Student: How does a small helical binder grip a protein face where exposed hydrophobic side chains lie among charged ones? The target is the ribosomal processing cysteine protease Prp from Eubacteriales, possibly a single domain of it.

Target sequence: MTEITFENVPGYFRLKVEGHAGYGCAMGLPEGHDIVCAAVSAIGQTAAQCMIDLGEEKAVVIQDLQIKEGLIDIRVLVKKKAQKRLNAMVYTIQRGYETLSKSYPEFVHMNAKSGVVEKKK

Starting 64-residue minibinder: SSEEEKRELRRLARAEYRENVATVRRFARESGGLSSEEKRAYREALRWSGEEKRAALRAIERMQ

Folding the sequences together gives this model.
Amino acid sequence: MTEITFENVPGYFRLKVEGHAGYGCAMGLPEGHDIVCAAVSAIGQTAAQCMIDLGEEKAVVIQDLQIKEGLIDIRVLVKKKAQKRLNAMVYTIQRGYETLSKSYPEFVHMNAKSGVVEKKK
Amino acid sequence: SSEEEKRELRRLARAEYRENVATVRRFARESGGLSSEEKRAYREALRWSGEEKRAALRAIERMQ
């Protein structure tokens, strides 16, 4: 099972993706054919690259960025001027993982907290 | 908008503020130490949460 923790609050963003989905094994698929693990990994690596790009622009302070087997853990402190731009990027990431969690609930669980709200006018 | 709706929205805005601050403070506690740049960003994050709460409360006050 993959557990996804997504936290986006003013000034702080975390994405933690831990554990293997186990879809390939459950479906009796050959090694390397776990489509759920592939999708989870693609979304997480995209998020990591986005945070690296923001770090290079000095829009975020990257406190931690770990990518290894069975774990993606990204923790950044977000500068005020970049918060709106970061929110747009991570909204897409959040929706991607929410879609996977709904499509494969036995293999992907998501816990999301968002305290950064696009204000209604 | 009824006064009941405004009262509930204020309650939610304050609860959201408390949760946001708790999240940022948990990050600081879980870190083994923050660099000078990280400490500054941490303090700004706390201040930003307060600004968001105040902006939300002002918007609620102006609801019709």

Tutor: It has to cover the greasy patches while leaving nearby charges a partner or access to water. Here two binder helices lie against the target's strands and neighboring loops. All structures and effects we discuss are computed predictions, unconfirmed by experiment.

Student: The first design makes Ser31Lys and Trp48Tyr in the binder. What happens?

Tutor: Ser31, on helix 1, grazes target Gln63 and Arg75, while Trp48, on helix 2, rests against target Pro10 and Lys80. The modelled interface is essentially unchanged, so the start remains the running best. Lys31 settles against target Gln63, and Tyr48 keeps the tryptophan's partners and adds target Gln83. Either aromatic ring seems able to cover the proline.

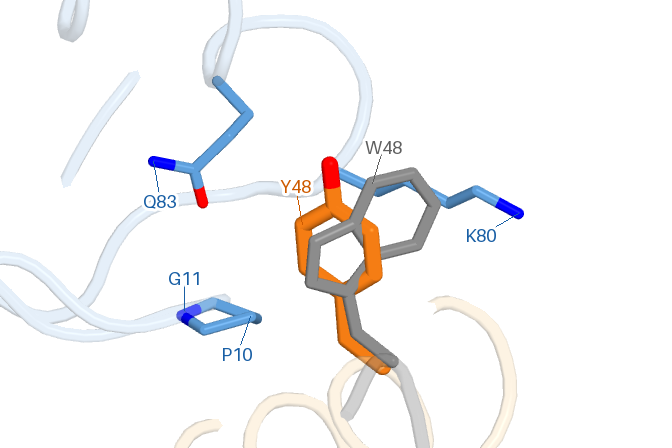
Trp48Tyr beside target Pro10, Lys80 and Gln83, with the old side chain gray, the new one orange and target residues blue. In every panel, a dashed line is a polar contact in that particular model; the description keeps to bonds found in a majority of the models.

Student: What about Glu16Phe with Ala41His?

Tutor: Glu16 lies against target Gly115, and Ala41 against target Leu77. The calculation strongly disfavors the pair. No reliable binding arrangement emerges, so there are no new contacts to read. A ring may crowd the space that alanine's methyl fills, or phenylalanine may suit the exposed loop backbone poorly.

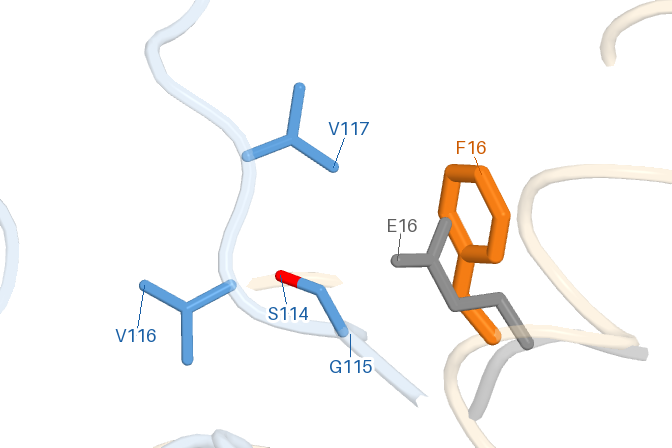
Glu16Phe overlaid on the earlier pose, near target Gly115 and Val117.

Student: And Ala13Val, Thr23Ser, Ser49Met and Glu51Arg?

Tutor: Ala13 has no lasting contact. Thr23 meets target Val9 and Tyr12, Ser49 brushes target Pro10, and Glu51 forms a salt bridge with target Lys80. This set is expected to hurt badly, and the binder's placement becomes uncertain. Serine removes a methyl from a hydrophobic patch and arginine puts positive charge near a lysine; either could contribute.

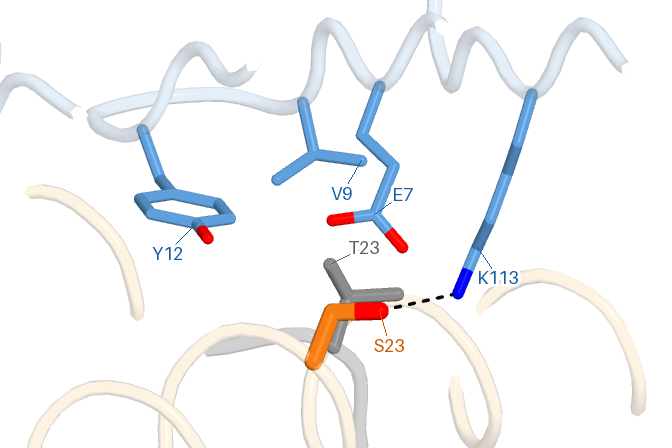
Thr23Ser among target Glu7, Val9, Tyr12 and Lys113.

Student: How do Glu19Arg and Glu30Ile fare?

Tutor: Both glutamates make salt bridges, Glu19 to target Lys113 and Glu30 to target Arg75. Replacing them is predicted to destabilize the complex, leaving no trustworthy pose. One charge is reversed and the other erased, which plausibly spoils the match between helix 1 and these basic residues.

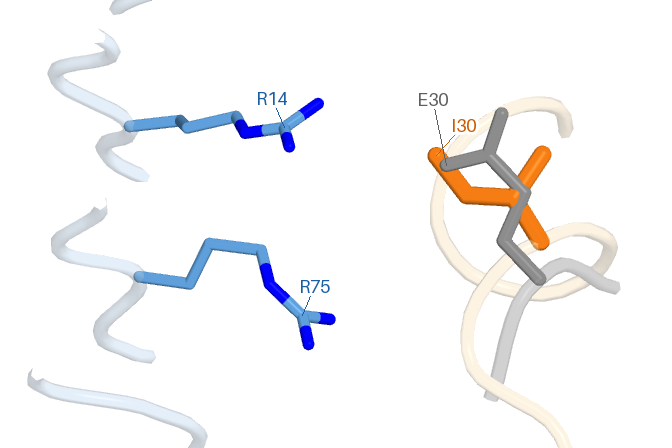
Glu30Ile near target Arg14 and Arg75.

Student: Next come Glu19Gln, Ala41Glu, Glu51Arg and Glu52Tyr.

Tutor: Glu19, Glu51 and Glu52 pair with target Lys113, Lys80 and Lys119, respectively. Glu52 also touches target Pro10, and Ala41 sits on target Leu77. The modelled interface deteriorates, and its geometry is unresolved. Withdrawing acidic partners from the target's lysines is a reasonable explanation, though no single mutation can be blamed.

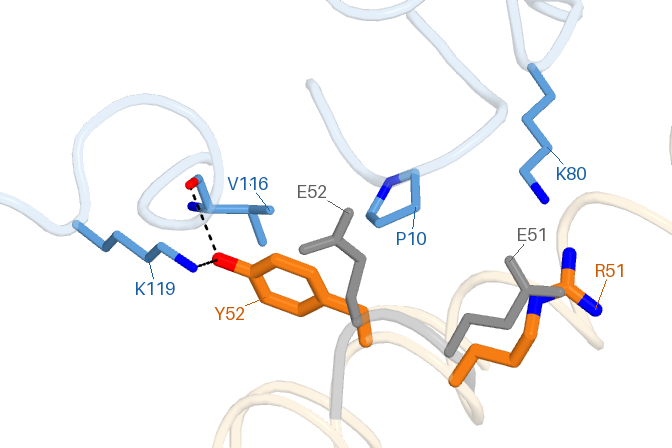
Glu52Tyr and Glu51Arg with target Pro10, Lys80 and Lys119.

Student: What follows from Glu30Leu, Ser31Arg, Trp48Tyr and Glu51Pro?

Tutor: Glu30 pairs with target Arg75, which Ser31 skims along with target Gln63. Trp48 covers target Pro10 and Lys80, and Glu51 bridges to that lysine. The design is heavily disfavored by the calculation and cannot be placed with confidence. Proline lacks the backbone hydrogen that a helix relies on, so it may distort helix 2, compounding the loss of the acids.

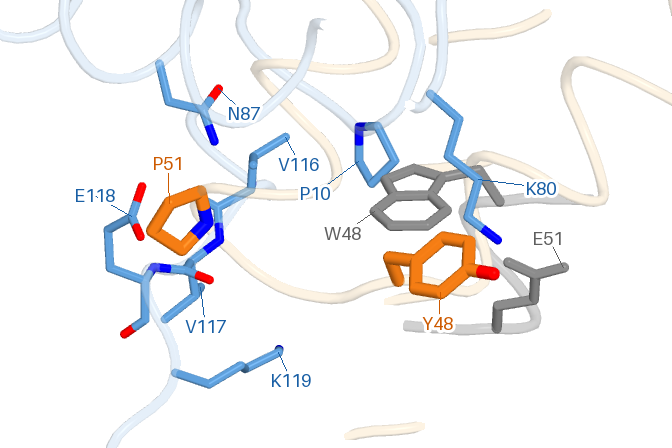
Trp48Tyr and Glu51Pro overlaid on the earlier pose, near target Pro10 and Lys80.

Student: Suppose the mutations are Glu16Asp, Arg26Trp, Phe27Ile and Glu37Lys.

Tutor: Glu16 contacts target Gly115, Arg26 pairs with target Glu7, and Glu37 leans on target Val61. Phe27 spreads across target Tyr12, Gln63, Arg75 and Leu77. A large destabilization is predicted, with no dependable pose. Isoleucine probably cannot cover what the flat ring does, but the loss of arginine's charge could matter too.

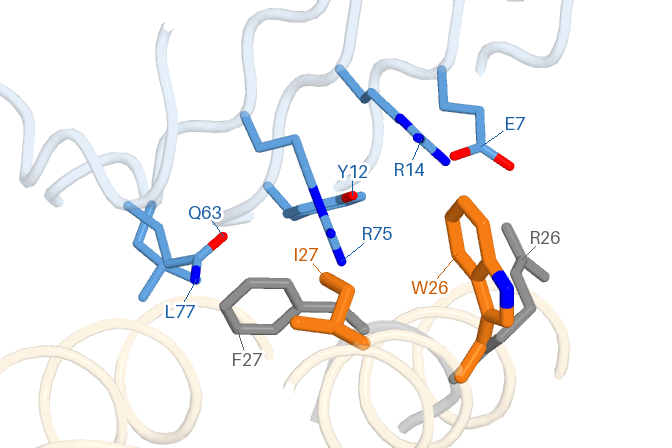
Phe27Ile and Arg26Trp overlaid on the earlier pose, by target Glu7, Tyr12, Arg75 and Leu77.

Student: What of Arg26Gly, Ala41Lys, Tyr42Ile and Glu52Arg?

Tutor: Arg26 bridges to target Glu7, and Glu52 to target Lys119 while touching target Pro10. Ala41 rests on target Leu77, which Tyr42 only grazes. The modelled interface deteriorates sharply, and the new contacts are unknown. Glycine may loosen helix 1, while the added positive charges may be unwelcome on a lysine-rich surface.

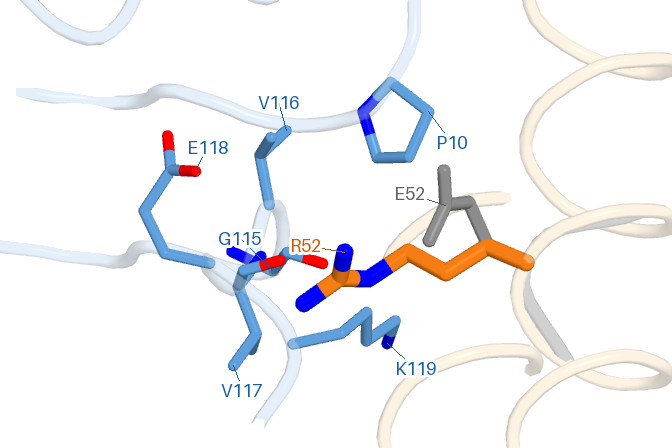
Glu52Arg overlaid on the earlier pose, near target Pro10 and Lys119.

Student: And Thr23Ile, Ser31Lys, Ala41Glu and Trp48Tyr?

Tutor: Thr23 sits on target Val9 and Tyr12, and Ser31 skims target Gln63 and Arg75. Ala41 meets target Leu77, and Trp48 target Pro10 and Lys80. The modelled interface improves greatly, and all four mutations pass into the new running best.

Ile23 lies against target Glu7, Val9 and Tyr12. Lys31 reaches target Gln63, Glu41 touches target Leu77 and Lys79, and Tyr48 adds target Gln83. Since the mutations at 31 and 48 make little difference as a pair, the gain probably involves 23 or 41. Isoleucine is chemically appealing because it replaces threonine's hydroxyl with hydrocarbon over a nonpolar patch.

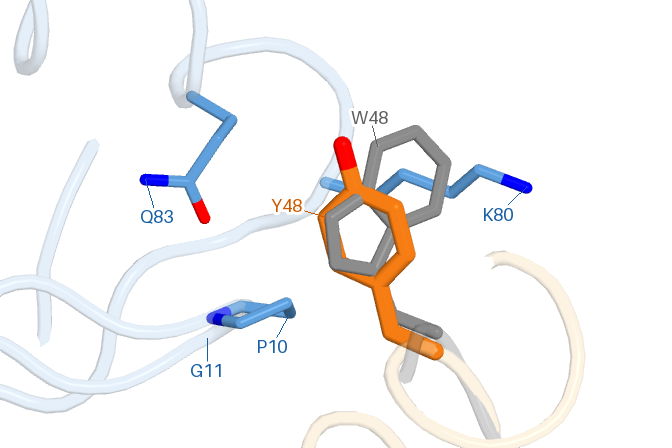
Trp48Tyr with target Pro10, Gly11, Lys80 and Gln83.

Student: From that running best, what do Arg26Lys and Glu37Val do?

Tutor: Arg26 pairs with target Glu7, close to the like charge of target Arg14, and Glu37 lies on target Val61. These mutations are expected to hurt. Lys26 keeps the salt bridge, but Val37 hardly reaches target Val61. The shorter side chain may cost packing, or lysine may be an imperfect substitute for arginine's broad charged group.

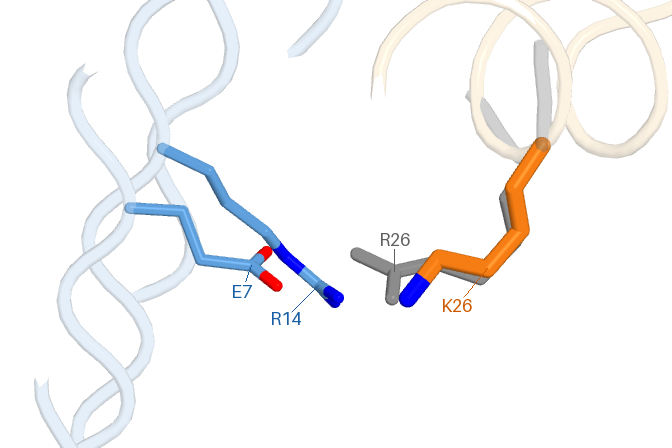
Arg26Lys beside target Glu7 and Arg14.

Student: How about Tyr48Asn with Glu52Ala?

Tutor: Tyr48 covers target Pro10, Lys80 and Gln83, whereas Glu52 now only brushes that proline. The pair is predicted to destabilize the complex severely, and no clear pose remains. Losing the ring is the likelier cause, since small, polar asparagine offers a proline little surface, though the two mutations are not separated.

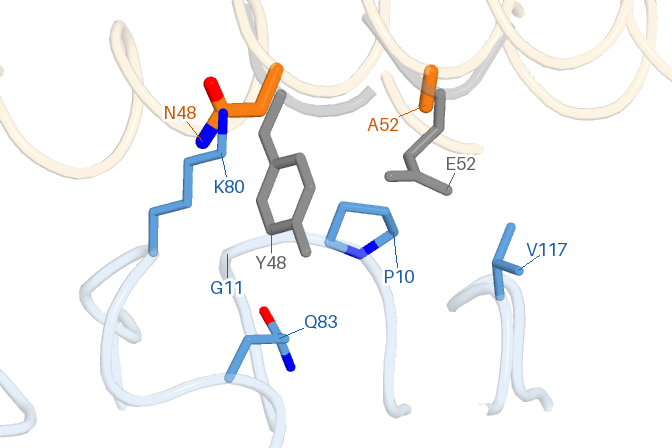
Tyr48Asn and Glu52Ala overlaid on the earlier pose, by target Pro10, Lys80 and Gln83.

Student: Consider Glu19Gln, Ile23Leu, Arg26His and Glu41Trp.

Tutor: Glu19 and Arg26 bridge to target Lys113 and Glu7. Ile23 contacts target Glu7, Val9 and Tyr12, and Glu41 target Leu77 and Lys79. The calculation strongly disfavors this design.

The binder shifts: Gln19 and His26 have no steady partners, and Leu23 retains only target Glu7. Trp41 spreads over target Val61, Leu77, Val78 and Lys79. Binder Phe27 trades target Gln63 and Leu77 for Glu7 and Arg14, binder Tyr42 finds target Tyr12, and binder Glu37 leaves target Val61. The bulky tryptophan may gain its contacts by displacing the rest of the interface.

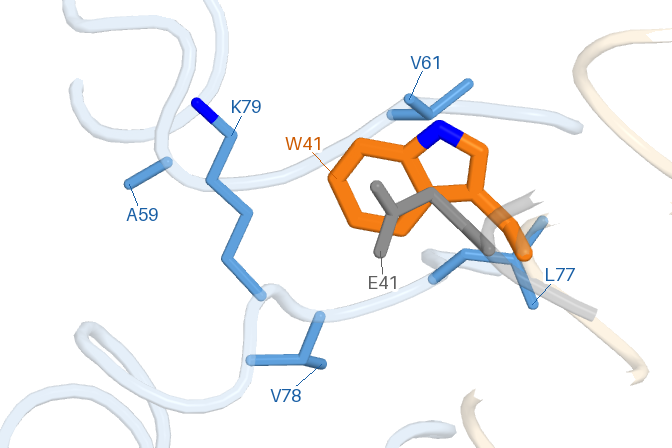
Glu41Trp among target Val61, Leu77, Val78 and Lys79.

Student: What happens with Glu38Tyr and Glu51Met?

Tutor: Glu38 rests on target Leu77, and Glu51 pairs with target Lys80. Here the modelled interface deteriorates. Tyr38 lies on target Gln63 instead, and Met51 touches the lysine without balancing its charge. Elsewhere, binder Phe27 gains target Arg75, binder Lys31 bridges to target Asp64, and binder Glu41 takes over target Val61 from Glu37. These gains apparently fail to repay the losses, perhaps chiefly the salt bridge at 51.

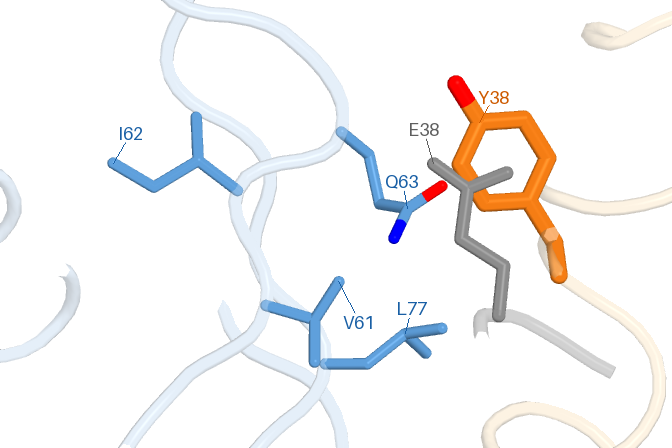
Glu38Tyr near target Val61, Gln63 and Leu77.

Student: And Glu38Gln, Glu41Phe, Ala45Leu and Glu51Ala?

Tutor: Glu38 and Glu41 share target Leu77, with Glu41 also on target Lys79. Ala45 sits against target Gly11, and Glu51 bridges to target Lys80. The combination is expected to hurt greatly and yields no credible placement. Alanine facing glycine suggests a close approach with little room for leucine, although the added ring and lost acids are also suspects.

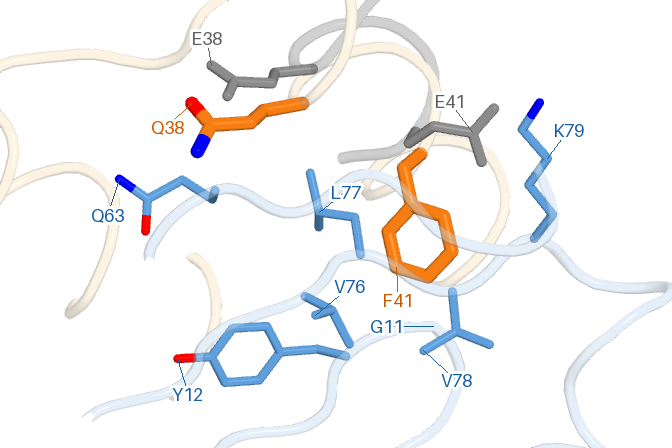
Glu41Phe and Glu38Gln overlaid on the earlier pose, by target Gln63, Leu77 and Lys79.

Student: What about Ile23Val and Glu41Arg?

Tutor: Ile23 covers target Glu7, Val9 and Tyr12, while Glu41 lies along target Leu77 and Lys79. The complex is predicted to be much less stable, with its arrangement in doubt. Valine, a carbon shorter, may underfill the patch, and arginine may be repelled by target Lys79.

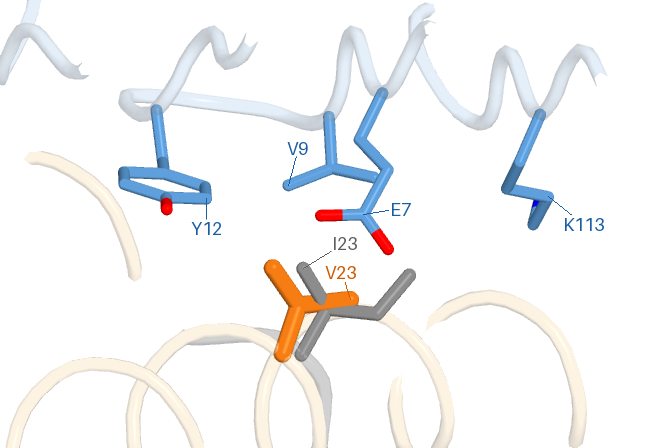
Ile23Val overlaid on the earlier pose, among target Glu7, Val9 and Tyr12.

Student: How do Lys31Ser and Glu41Ala compare?

Tutor: Lys31 touches target Gln63, and Glu41 target Leu77 and Lys79. Restoring both starting residues is favored by the calculation, and this becomes the running best. Ser31 just grazes target Gln63, and Ala41 keeps target Leu77. Binder Phe27 gains target Arg75 and binder Glu52 settles on target Pro10, while binder Glu30 loses its bridge to that arginine.

Smaller side chains may let the helices seat better, though the contacts do not clearly explain it. The result also points to Ile23 as the main source of the earlier gain, at least alongside Tyr48.

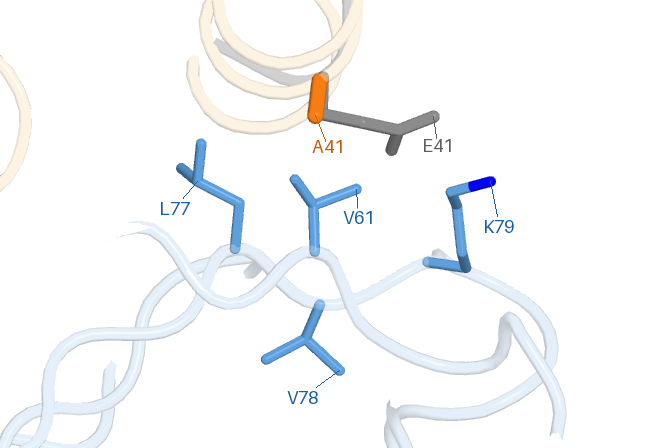
Glu41Ala beside target Val61, Leu77 and Lys79.

Student: What do Glu16Ile, Ile23Asp, Tyr42Leu and Glu51Ala do to that design?

Tutor: Glu16 hydrogen-bonds to the backbone of target Gly115 and touches target Val117. Ile23 contacts target Glu7, Val9, Tyr12 and Lys113, Tyr42 skims target Leu77, and Glu51 pairs with target Lys80. The modelled interface deteriorates drastically, leaving no convincing pose. Aspartate would put charge on a hydrophobic patch beside target Glu7, which is probably costly, and the hydrogen bond and salt bridge are forfeited too.

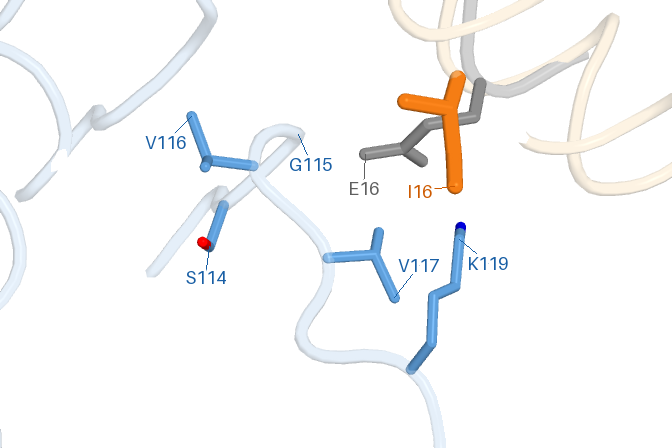
Glu16Ile overlaid on the earlier pose, near target Gly115 and Val117.

Student: Which design comes out best overall?

Tutor: The one that differs from the start only by Thr23Ile and Trp48Tyr. The calculation favors it over the start by a wide margin, and its interface is confidently predicted.

Final sequence: SSEEEKRELRRLARAEYRENVAIVRRFARESGGLSSEEKRAYREALRYSGEEKRAALRAIERMQ

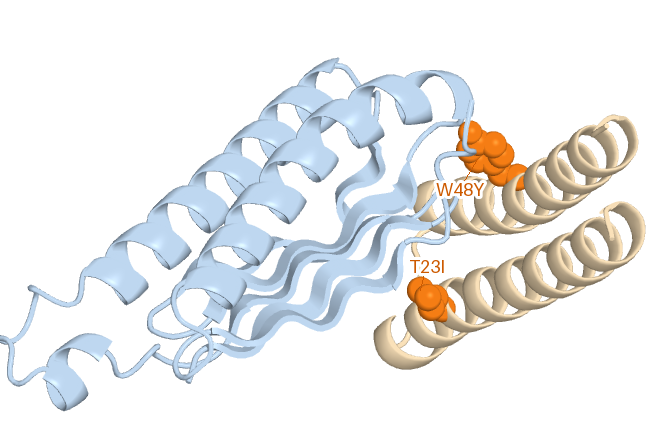
The whole final complex, with the target pale blue, the binder pale orange, and binder Ile23 and Tyr48 as orange spheres.

Student: So what does this target want from a binder?

Tutor: The predictions favor a hydrophobic center: isoleucine at binder position 23 over target Val9 and Tyr12, phenylalanine at 27 across target Tyr12 and Leu77, and an aromatic ring at 48 against target Pro10 and Lys80. Alanine suits 41 and 45, where helix 2 approaches target Leu77 and Gly11.

Around that center, they favor complementary charges. Binder Glu19, Glu30 and Glu51 pair with target Lys113, Arg14 and Lys80, and binder Arg26 with target Glu7. Binder Glu16 and Asn20 hydrogen-bond to the backbone of target Gly115, while binder Glu37 and Glu38 rest on target Val61 and Gln63.

Disfavored designs tend to remove or reverse those charges, add bulk at 41 or 45, drop the rings at 27 or 48, or put proline or glycine in a helix. Even leucine and valine at 23 appear only in disfavored designs. Because every design changes several residues at once, each preference remains an inference.